Changing a nanobody against a ParE-like toxin domain

The starting design is a 121-residue nanobody that rests all three of its CDR loops on a bacterial ParE-like toxin domain-containing protein. All structures and binding outcomes here are computed predictions, and none comes from an assay.

Target sequence: MAIISLPTKRFWKCYWNLPGKIRTLADNSYKLWKEDPFHPSLKFEEIRPDIWRIKIGYRYRAIAKRYDNSVVWMWIGSHEDYNKLLGRV

Starting nanobody sequence: DVQLQESGGGSVQAGGSLTLSCTASGLISDKRSYGWYRQAPGKERELIATIYSPVFTRYKDSVQGRFIITRDNTGDNTKSTVTLQMNRLKPEDTAVYYCNTYDYGTDKETWGQGTRVTVSS

Co-folded model of the target and the binder:
């Protein structure tokens, strides 16, 4: 019933490269996501087929690939790097 | 070098509880995960619990709800203690339990020597 969260090794490498304050925001966002993945403040939205994004504060984002009963967290980083990753720069 | 030392193993009757400890020393950063594995006689070693971050843990289904992995923060980046609280123990939990850590900066994995747990019916 609950959506299973499956972060990758790449995600954890990115996570640990974040500033400590941002890691705390990411932790809090994850706690909220577990309770209500579609809470408006998260902006958990499909940005490409099966690729979903959440906001972590104003300046950070995380990306997941969504399956029927799970999400695979692939990356977390700054909004600037997120735009580069998506080809928006 | 990172060194891990497990303790807290022993014998207990079914339904009982034990707390395992893993003391990590020689750490160069806190950017790592910790896991508990176990190996019963004649079986392959299996991962039963992982702590990836202060808020992210995962458990094998057979121990979910009975075992709790925690990690203390001593404020000393060179040491850490990880615990495994084991409740409502069953004879099938009998195994040697190993602590493991993975460093995300170096991609190095380190293992402890193991501590034996025996659960009698």
């Amino acid at each position: 019933m609950a959506i299973i969260s499956l972060p990758t090794k790449r995600f954890w490498k990115c996570y640990w490269n974040l500033p400590g304050k941002i890691r705390t925001l990411a932790d809090n966002s994850y706690k909220l996501w577990k309770e209500d993945p579609f809470h408006p403040s998260l902006k958990f939205e499909e940005i490409r087929p099966d690729i979903w994004r959440i906001k972590i504060g104003y300046r950070y984002r995380a990306i997941a690939k969504r399956y029927d009963n799970s999400v695979v967290w692939m990356w977390i980083g700054s909004h600037e790097d997120y735009n580069k990753l998506l080809g928006r720069v | 070098d990172v060194q891990l030392q497990e303790s807290g193993g022993g014998s207990v009757q079914a339904g009982g509880s034990l707390t395992l400890s893993c003391t990590a020393s020689g750490l160069i950063s806190d950017k790592r995960s910790y896991g508990w594995y176990r190996q019963a006689p004649g079986k392959e070693r299996e991962l039963i619990a992982t702590i990836y971050s202060p808020v992210f843990t995962r458990y094998k289904d057979s121990v979910q709800g009975r075992f709790i992995i925690t990690r203390d923060n001593t404020g000393d980046n060179t040491k850490s203690t990880v615990t495994l609280q084991m409740n409502r123990l069953k004879p099938e939990d009998t195994a040697v339990y190993y602590c493991n850590t993975y460093d995300y900066g170096t991609d190095k994995e380190t293992w402890g020597q193991g501590t034996r747990v025996t659960v009698s019916s």

Residues are numbered sequentially along each chain, not by an antibody scheme. In CDR1, binder K31 lies against target W16. In CDR2, binder Y52, S53 and F56 gather around target W12, while V55 meets the target's helical D27 and K31, and R58 meets L6 on a strand. In CDR3, binder Y102 and Y104 cover a helical stretch from target K9 to W16, and D107 forms a salt bridge with target K13. Each round starts from the best design so far and is compared with it.

1. Binder S53 sits against target W12 and Y15. What does S53->A do? Computed binding goes down, and the change is dropped. Alanine still touches both rings, so the contacts do not explain the loss. Its smaller side chain may simply fill the space less well.

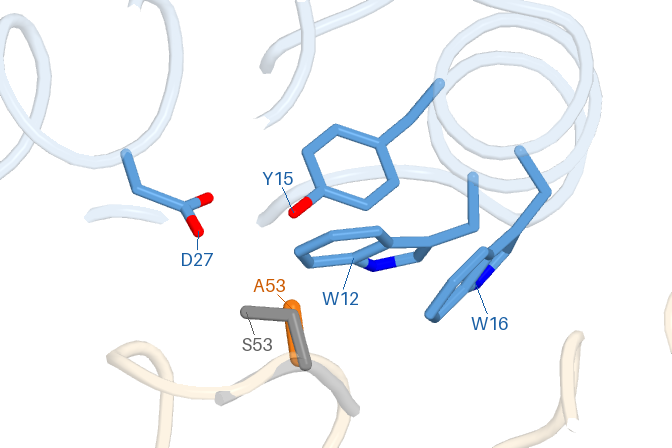
Binder S53->A beside target W12, Y15, W16 and D27, with the old side chain in gray, the new one in orange and target residues in blue. These views use one predicted model apiece and draw its polar contacts as dashes; the text follows the consensus of the predictions, so the two can differ.

2. Binder R32, in CDR1, only grazes target W16. How does R32->L fare? Predicted affinity falls, so arginine stays. Leucine makes no lasting contact with the target. With so little direct contact at stake, the cost may lie in the loop's shape or charge.

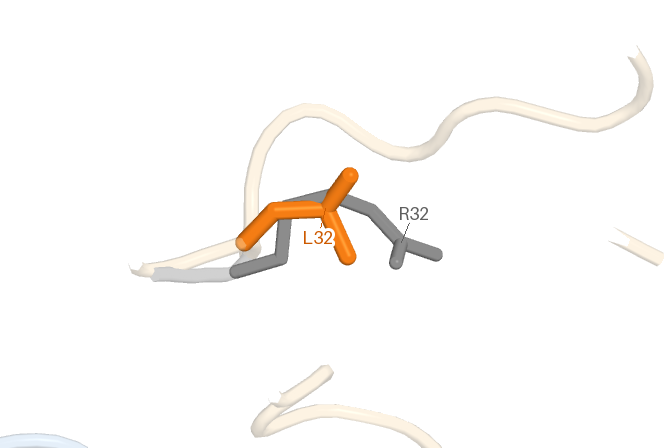
Binder R32->L, with no target residue near enough to be drawn.

3. Binder R58 rests on target L6. What follows from R58->I? The nanobody is more likely to bind, by the model, and I58 is carried forward. Isoleucine contacts both L6 and P7 of the target. Nearby, binder Y52 gains target P7 and binder F56 gains target W73, although binder S53 loses target Y15. A compact, branched hydrocarbon probably suits this nonpolar part of the strand better than a long charged chain does.

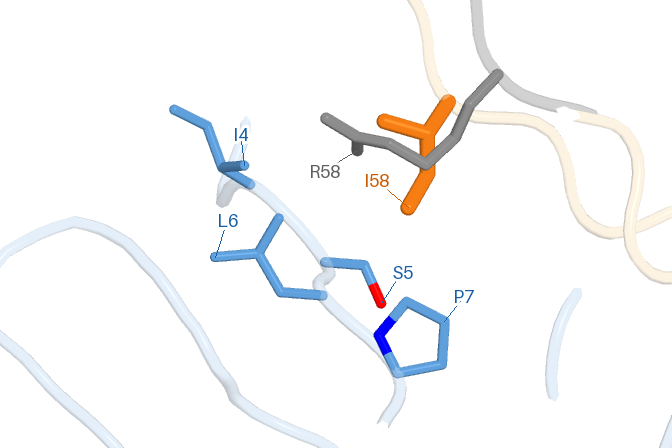
Binder R58->I beside target I4, S5, L6 and P7.

4. In CDR1, binder I28 has no steady hold on the target, K31 lies on target W16, and R32 brushes the same ring. What happens with I28->T, K31->R and R32->N together? Computed binding goes down, and none is kept. Binder R31 still lies on W16, but T28 and N32 make no stable contact, and F56 loses target W73. That distant loss suggests a small shift in how the binder sits, which cannot be assigned to any one change.

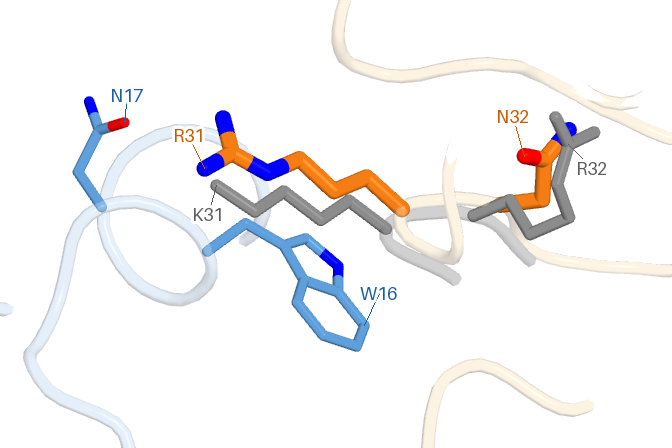
Binder K31->R and R32->N near target W16 and N17.

5. Binder F56 nestles among target P7, W12, Y30 and W73, I58 covers target L6 and P7, and D107 pairs with target K13. How does the design respond to F56->Y, I58->L and D107->R? Predicted affinity falls sharply, and the set is discarded. The model cannot place this nanobody with confidence, so there are no new contacts to read. Arginine could repel target K13, and the tyrosine hydroxyl might fit poorly among the rings, but neither idea is tested alone.

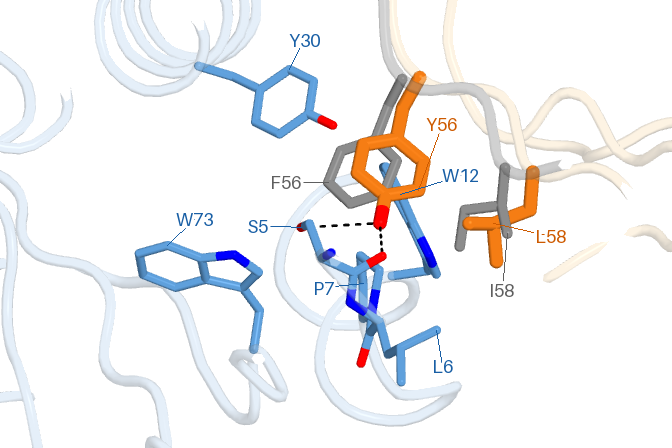
Binder F56->Y and I58->L with target S5, L6, P7, W12, Y30 and W73.

6. Binder R32 still has just a glancing contact with target W16. What does R32->N do by itself? The variant is far less likely to bind, by the model, and is set aside. Asparagine also grazes W16, but CDR2 loosens: binder Y52 loses target P7, S53 loses target W12, and F56 loses target W73. In this background, position 32 seems to act indirectly, perhaps by influencing how the neighboring loop is seated.

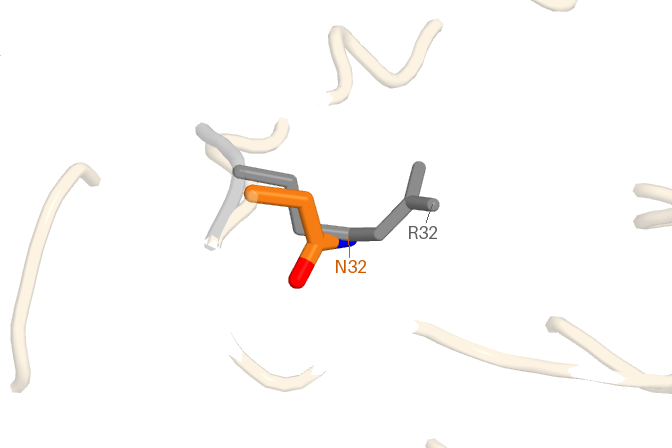
Binder R32->N, shown without target residues because none lies close enough.

7. Binder V55 touches target D27 and K31 and makes a backbone hydrogen bond with target K34, while F56 occupies its aromatic pocket. Binder Y102 packs against and hydrogen-bonds to target K9, and Y104 spans target K9, W12, K13 and W16. What comes of V55->K, F56->D, Y102->E and Y104->I? Computed binding goes down steeply, and all four are dropped. No reliable binding position emerges. Removing three rings and adding charges probably strips away too much packing, though the share of each change is unknown.

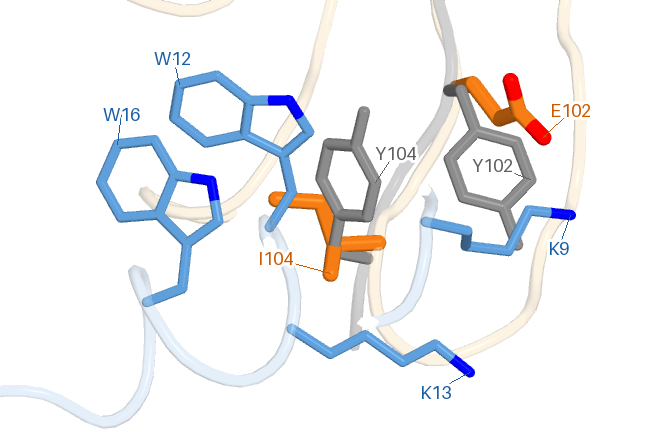
Binder Y104->I and Y102->E, overlaid on the earlier design's pose, with target K9, W12, K13 and W16.

8. Binder R32 skims target W16, F56 contacts target P7, W12, Y30 and W73, and D107 pairs with target K13. Where do R32->Y, F56->W and D107->E lead? Predicted affinity falls a long way, so the best design so far stands. Binder Y32 still skims W16, and E107 keeps the salt bridge. Binder W56 trades target W73 for F11 and D27, and both it and binder S53 hydrogen-bond to D27. Meanwhile, binder Y52 loses target P7, S53 loses target W12, and V55 loses target K31. The larger ring may push CDR2 out of place, though it is not tested alone. New hydrogen bonds need not make a better interface.

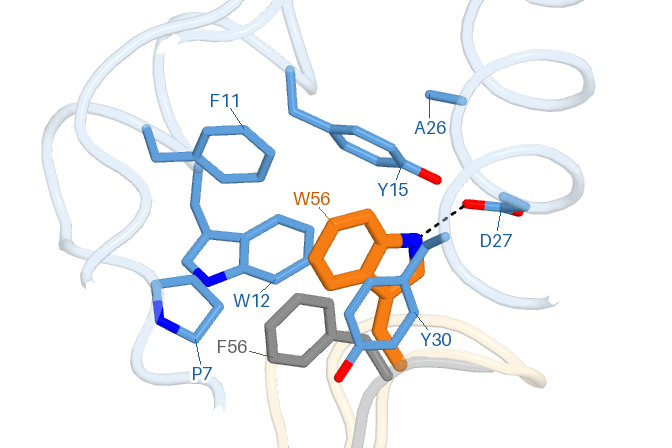
Binder F56->W among target P7, F11, W12, Y15, D27 and Y30.

9. Binder Y52 lies on target P7 and W12, S53 on W12, and F56 on P7, W12, Y30 and W73. What is the effect of Y52->K, S53->T and F56->I? By the model, the nanobody is much less likely to bind, and the changes are dropped. Binder T53 adds target Y15, but K52 retains only W12, and I56 only W12 and Y30. Binder I58 also loses target L6, and Y104 loses target K9. The two lost rings probably covered surface that the narrower replacements cannot reach.

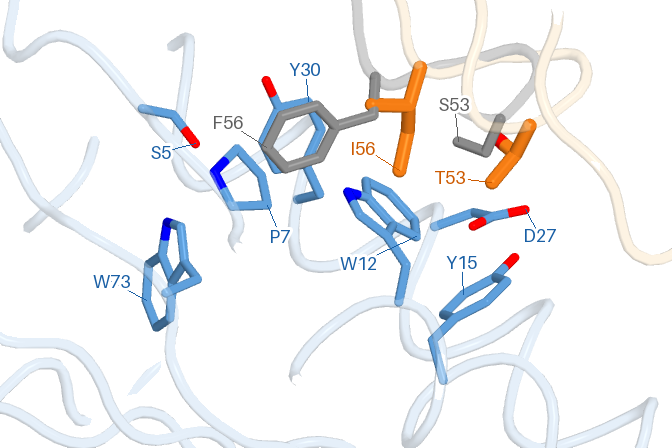
Binder F56->I and S53->T with target P7, W12, Y15, Y30 and W73.

10. Binder D30 lightly touches target W16, binder K31 rests on it, and S53 meets target W12. How do D30->G, K31->R and S53->I fare? Computed binding goes up, and all three are carried forward. Binder G30 and R31 contact W16 much as their predecessors did, while I53 reaches target W12, Y15 and W16. A larger nonpolar side chain plausibly fills this aromatic hollow, which would fit the poorer prediction for alanine in round 1. Still, the gain belongs to the three changes together.

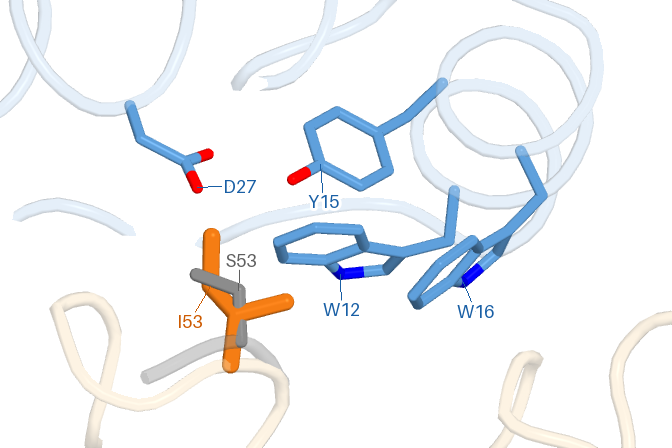
Binder S53->I beside target W12, Y15, W16 and D27.

11. Binder I58 covers target L6 and P7, Y102 leans on target K9, Y104 stretches from target K9 to W16, and D107 pairs with target K13. What do I58->P, Y102->D, Y104->L and D107->R bring? Predicted affinity falls heavily, and nothing is kept. The model finds no convincing arrangement of the complex. Possible causes include proline distorting the backbone, the loss of two CDR3 rings, and a positive charge facing target K13.

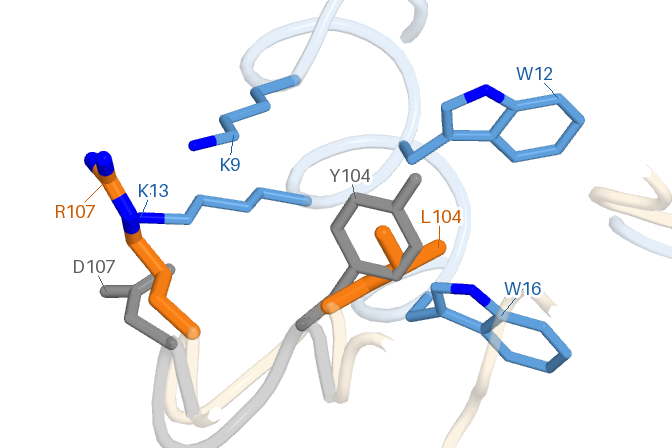
Binder Y104->L and D107->R, superimposed on the earlier design's pose, with target K9, W12, K13 and W16.

12. Binder G30 grazes target W16 and R31 lies on it. Binder Y52 contacts target P7 and W12, and V55 sits by target D27, K31 and K34. What happens with G30->Y, R31->K, Y52->F and V55->E? The variant is less likely to bind, by the model, and is not retained. Binder Y30 now packs against W16, and the other three keep their positions' contacts. However, binder E55 brings a negative charge close to target D27. That repulsion is a plausible cause, although it is not isolated.

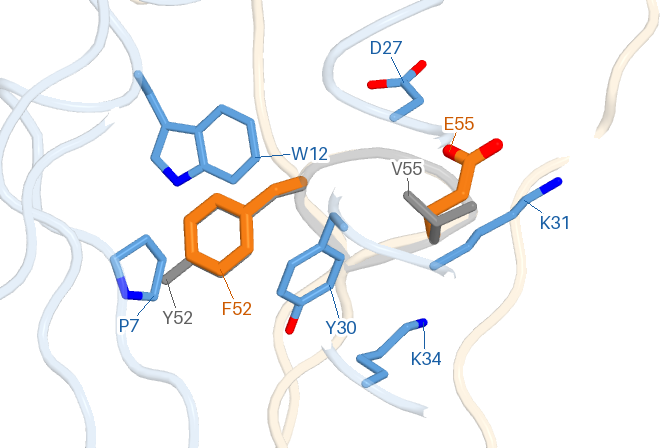
Binder V55->E and Y52->F with target P7, W12, D27, K31 and K34.

13. Binder G30 brushes target W16, Y52 rests on target P7 and W12, V55 on target D27 and K31, and I58 on target L6 and P7. How does the design take G30->R, Y52->G, V55->F and I58->N? Computed binding goes down markedly, and the set is dropped. The nanobody's placement becomes uncertain. Glycine removes a ring and asparagine makes a nonpolar contact polar, so CDR2 may lose its grip in two places at once.

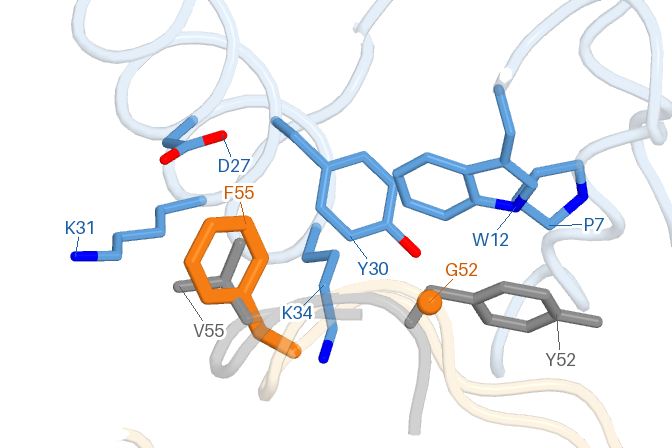
Binder V55->F and Y52->G near target P7, W12, D27, K31 and K34.

14. Binder Y52, V55 and I58 sit as just described, and I53 contacts target W12, Y15 and W16. What results from Y52->A, I53->T, V55->F and I58->N? Predicted affinity falls substantially, leaving the round 10 design in place. Binder A52 loses target P7, T53 loses target W16, and N58 only skims the strand. Binder F55 keeps target D27 and K31 but lacks the backbone hydrogen bond to K34, and binder F56 loses target S5 and W73. Thinner packing across CDR2 is the likely reason.

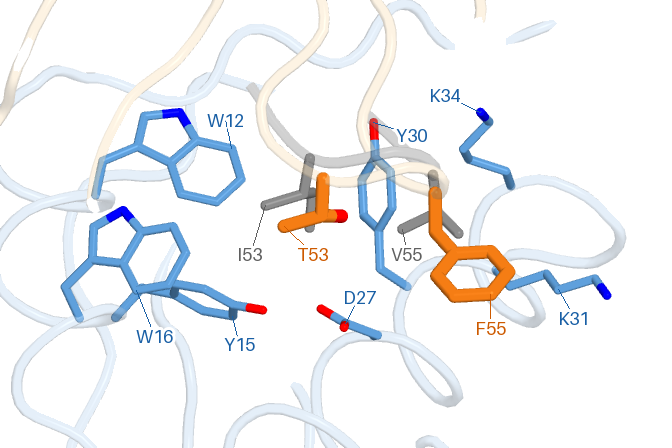
Binder V55->F and I53->T with target W12, Y15, W16, D27, K31 and K34.

15. Binder R32 grazes target W16, binder Y34 and T57 have no consistent target contact, and Y104 lies across target K9, W12, K13 and W16. What do R32->N, Y34->F, T57->I and Y104->F do? Predicted affinity rises, and all four are carried forward. Binder F104 keeps target K9, W12 and W16 but not K13, and the other three make no steady contact. The contacts do not explain the gain. R32->N was strongly unfavorable alone in round 6, so either its effect depends on the surrounding sequence or the other changes outweigh it.

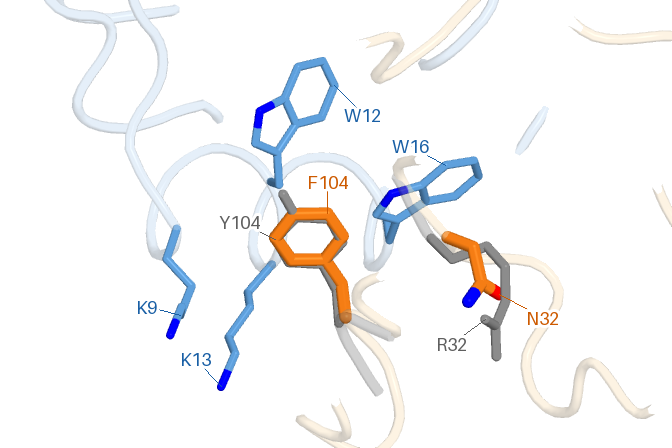
Binder Y104->F and R32->N, with target K9, W12, K13 and W16.

16. Binder R31 now lies on target W16 and hydrogen-bonds to that residue's backbone and to target N17. Binder Y52 covers target P7 and W12, and D107 pairs with target K13. What follows from R31->Y, Y52->F and D107->I? The nanobody is far less likely to bind, by the model, and the changes are dropped. No trustworthy pose is found. Since F52 kept its contacts in round 12, losing the arginine's hydrogen bonds and the salt bridge seems the likelier cause.

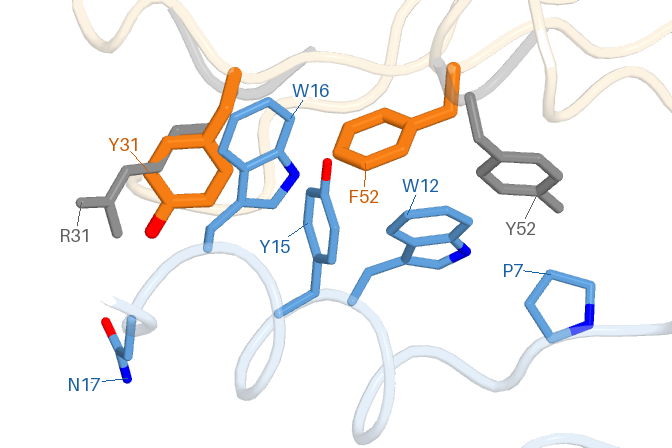
Binder R31->Y and Y52->F, laid over the earlier design's pose, with target P7, W12, Y15, W16 and N17.

The best design overall comes from round 15. It carries D30->G, K31->R, R32->N, Y34->F, S53->I, T57->I, R58->I and Y104->F. Its predicted binding is far better than the starting design's, and the model is confident of its interface.

Final nanobody sequence: DVQLQESGGGSVQAGGSLTLSCTASGLISGRNSFGWYRQAPGKERELIATIYIPVFIIYKDSVQGRFIITRDNTGDNTKSTVTLQMNRLKPEDTAVYYCNTYDFGTDKETWGQGTRVTVSS

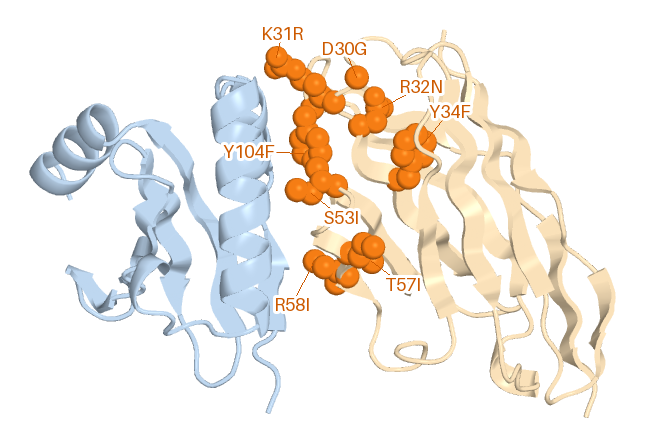
The whole final complex, with the target in pale blue, the binder in pale orange and side chains that differ from the start as orange spheres.

The predictions favor a binder that wraps target W12 and its neighbors in well-fitted nonpolar side chains. In CDR2, that means a ring at 52 over target P7 and W12, isoleucine at 53 against W12, Y15 and W16, and phenylalanine at 56 among S5, P7, W12, Y30 and W73. A small, uncharged valine at 55 suits the spot by target D27, and isoleucine at 58 suits target L6 and P7. In CDR3, rings at 102 and 104 cover target K9, with 104 also reaching W12 and W16. Around this core, the predictions favor arginine at binder 31 for target W16 and N17, and an acidic residue at 107 for target K13.

They disfavor sets of changes that strip out the rings, enlarge position 56, make 58 polar, put an acid beside target D27 or remove the partner of target K13. Most of these preferences are inferred from combined changes, and isoleucine at 58 is the only gain shown in isolation. Even a position at the fringe, such as binder 32, can matter to predicted binding and needs judging in the sequence around it.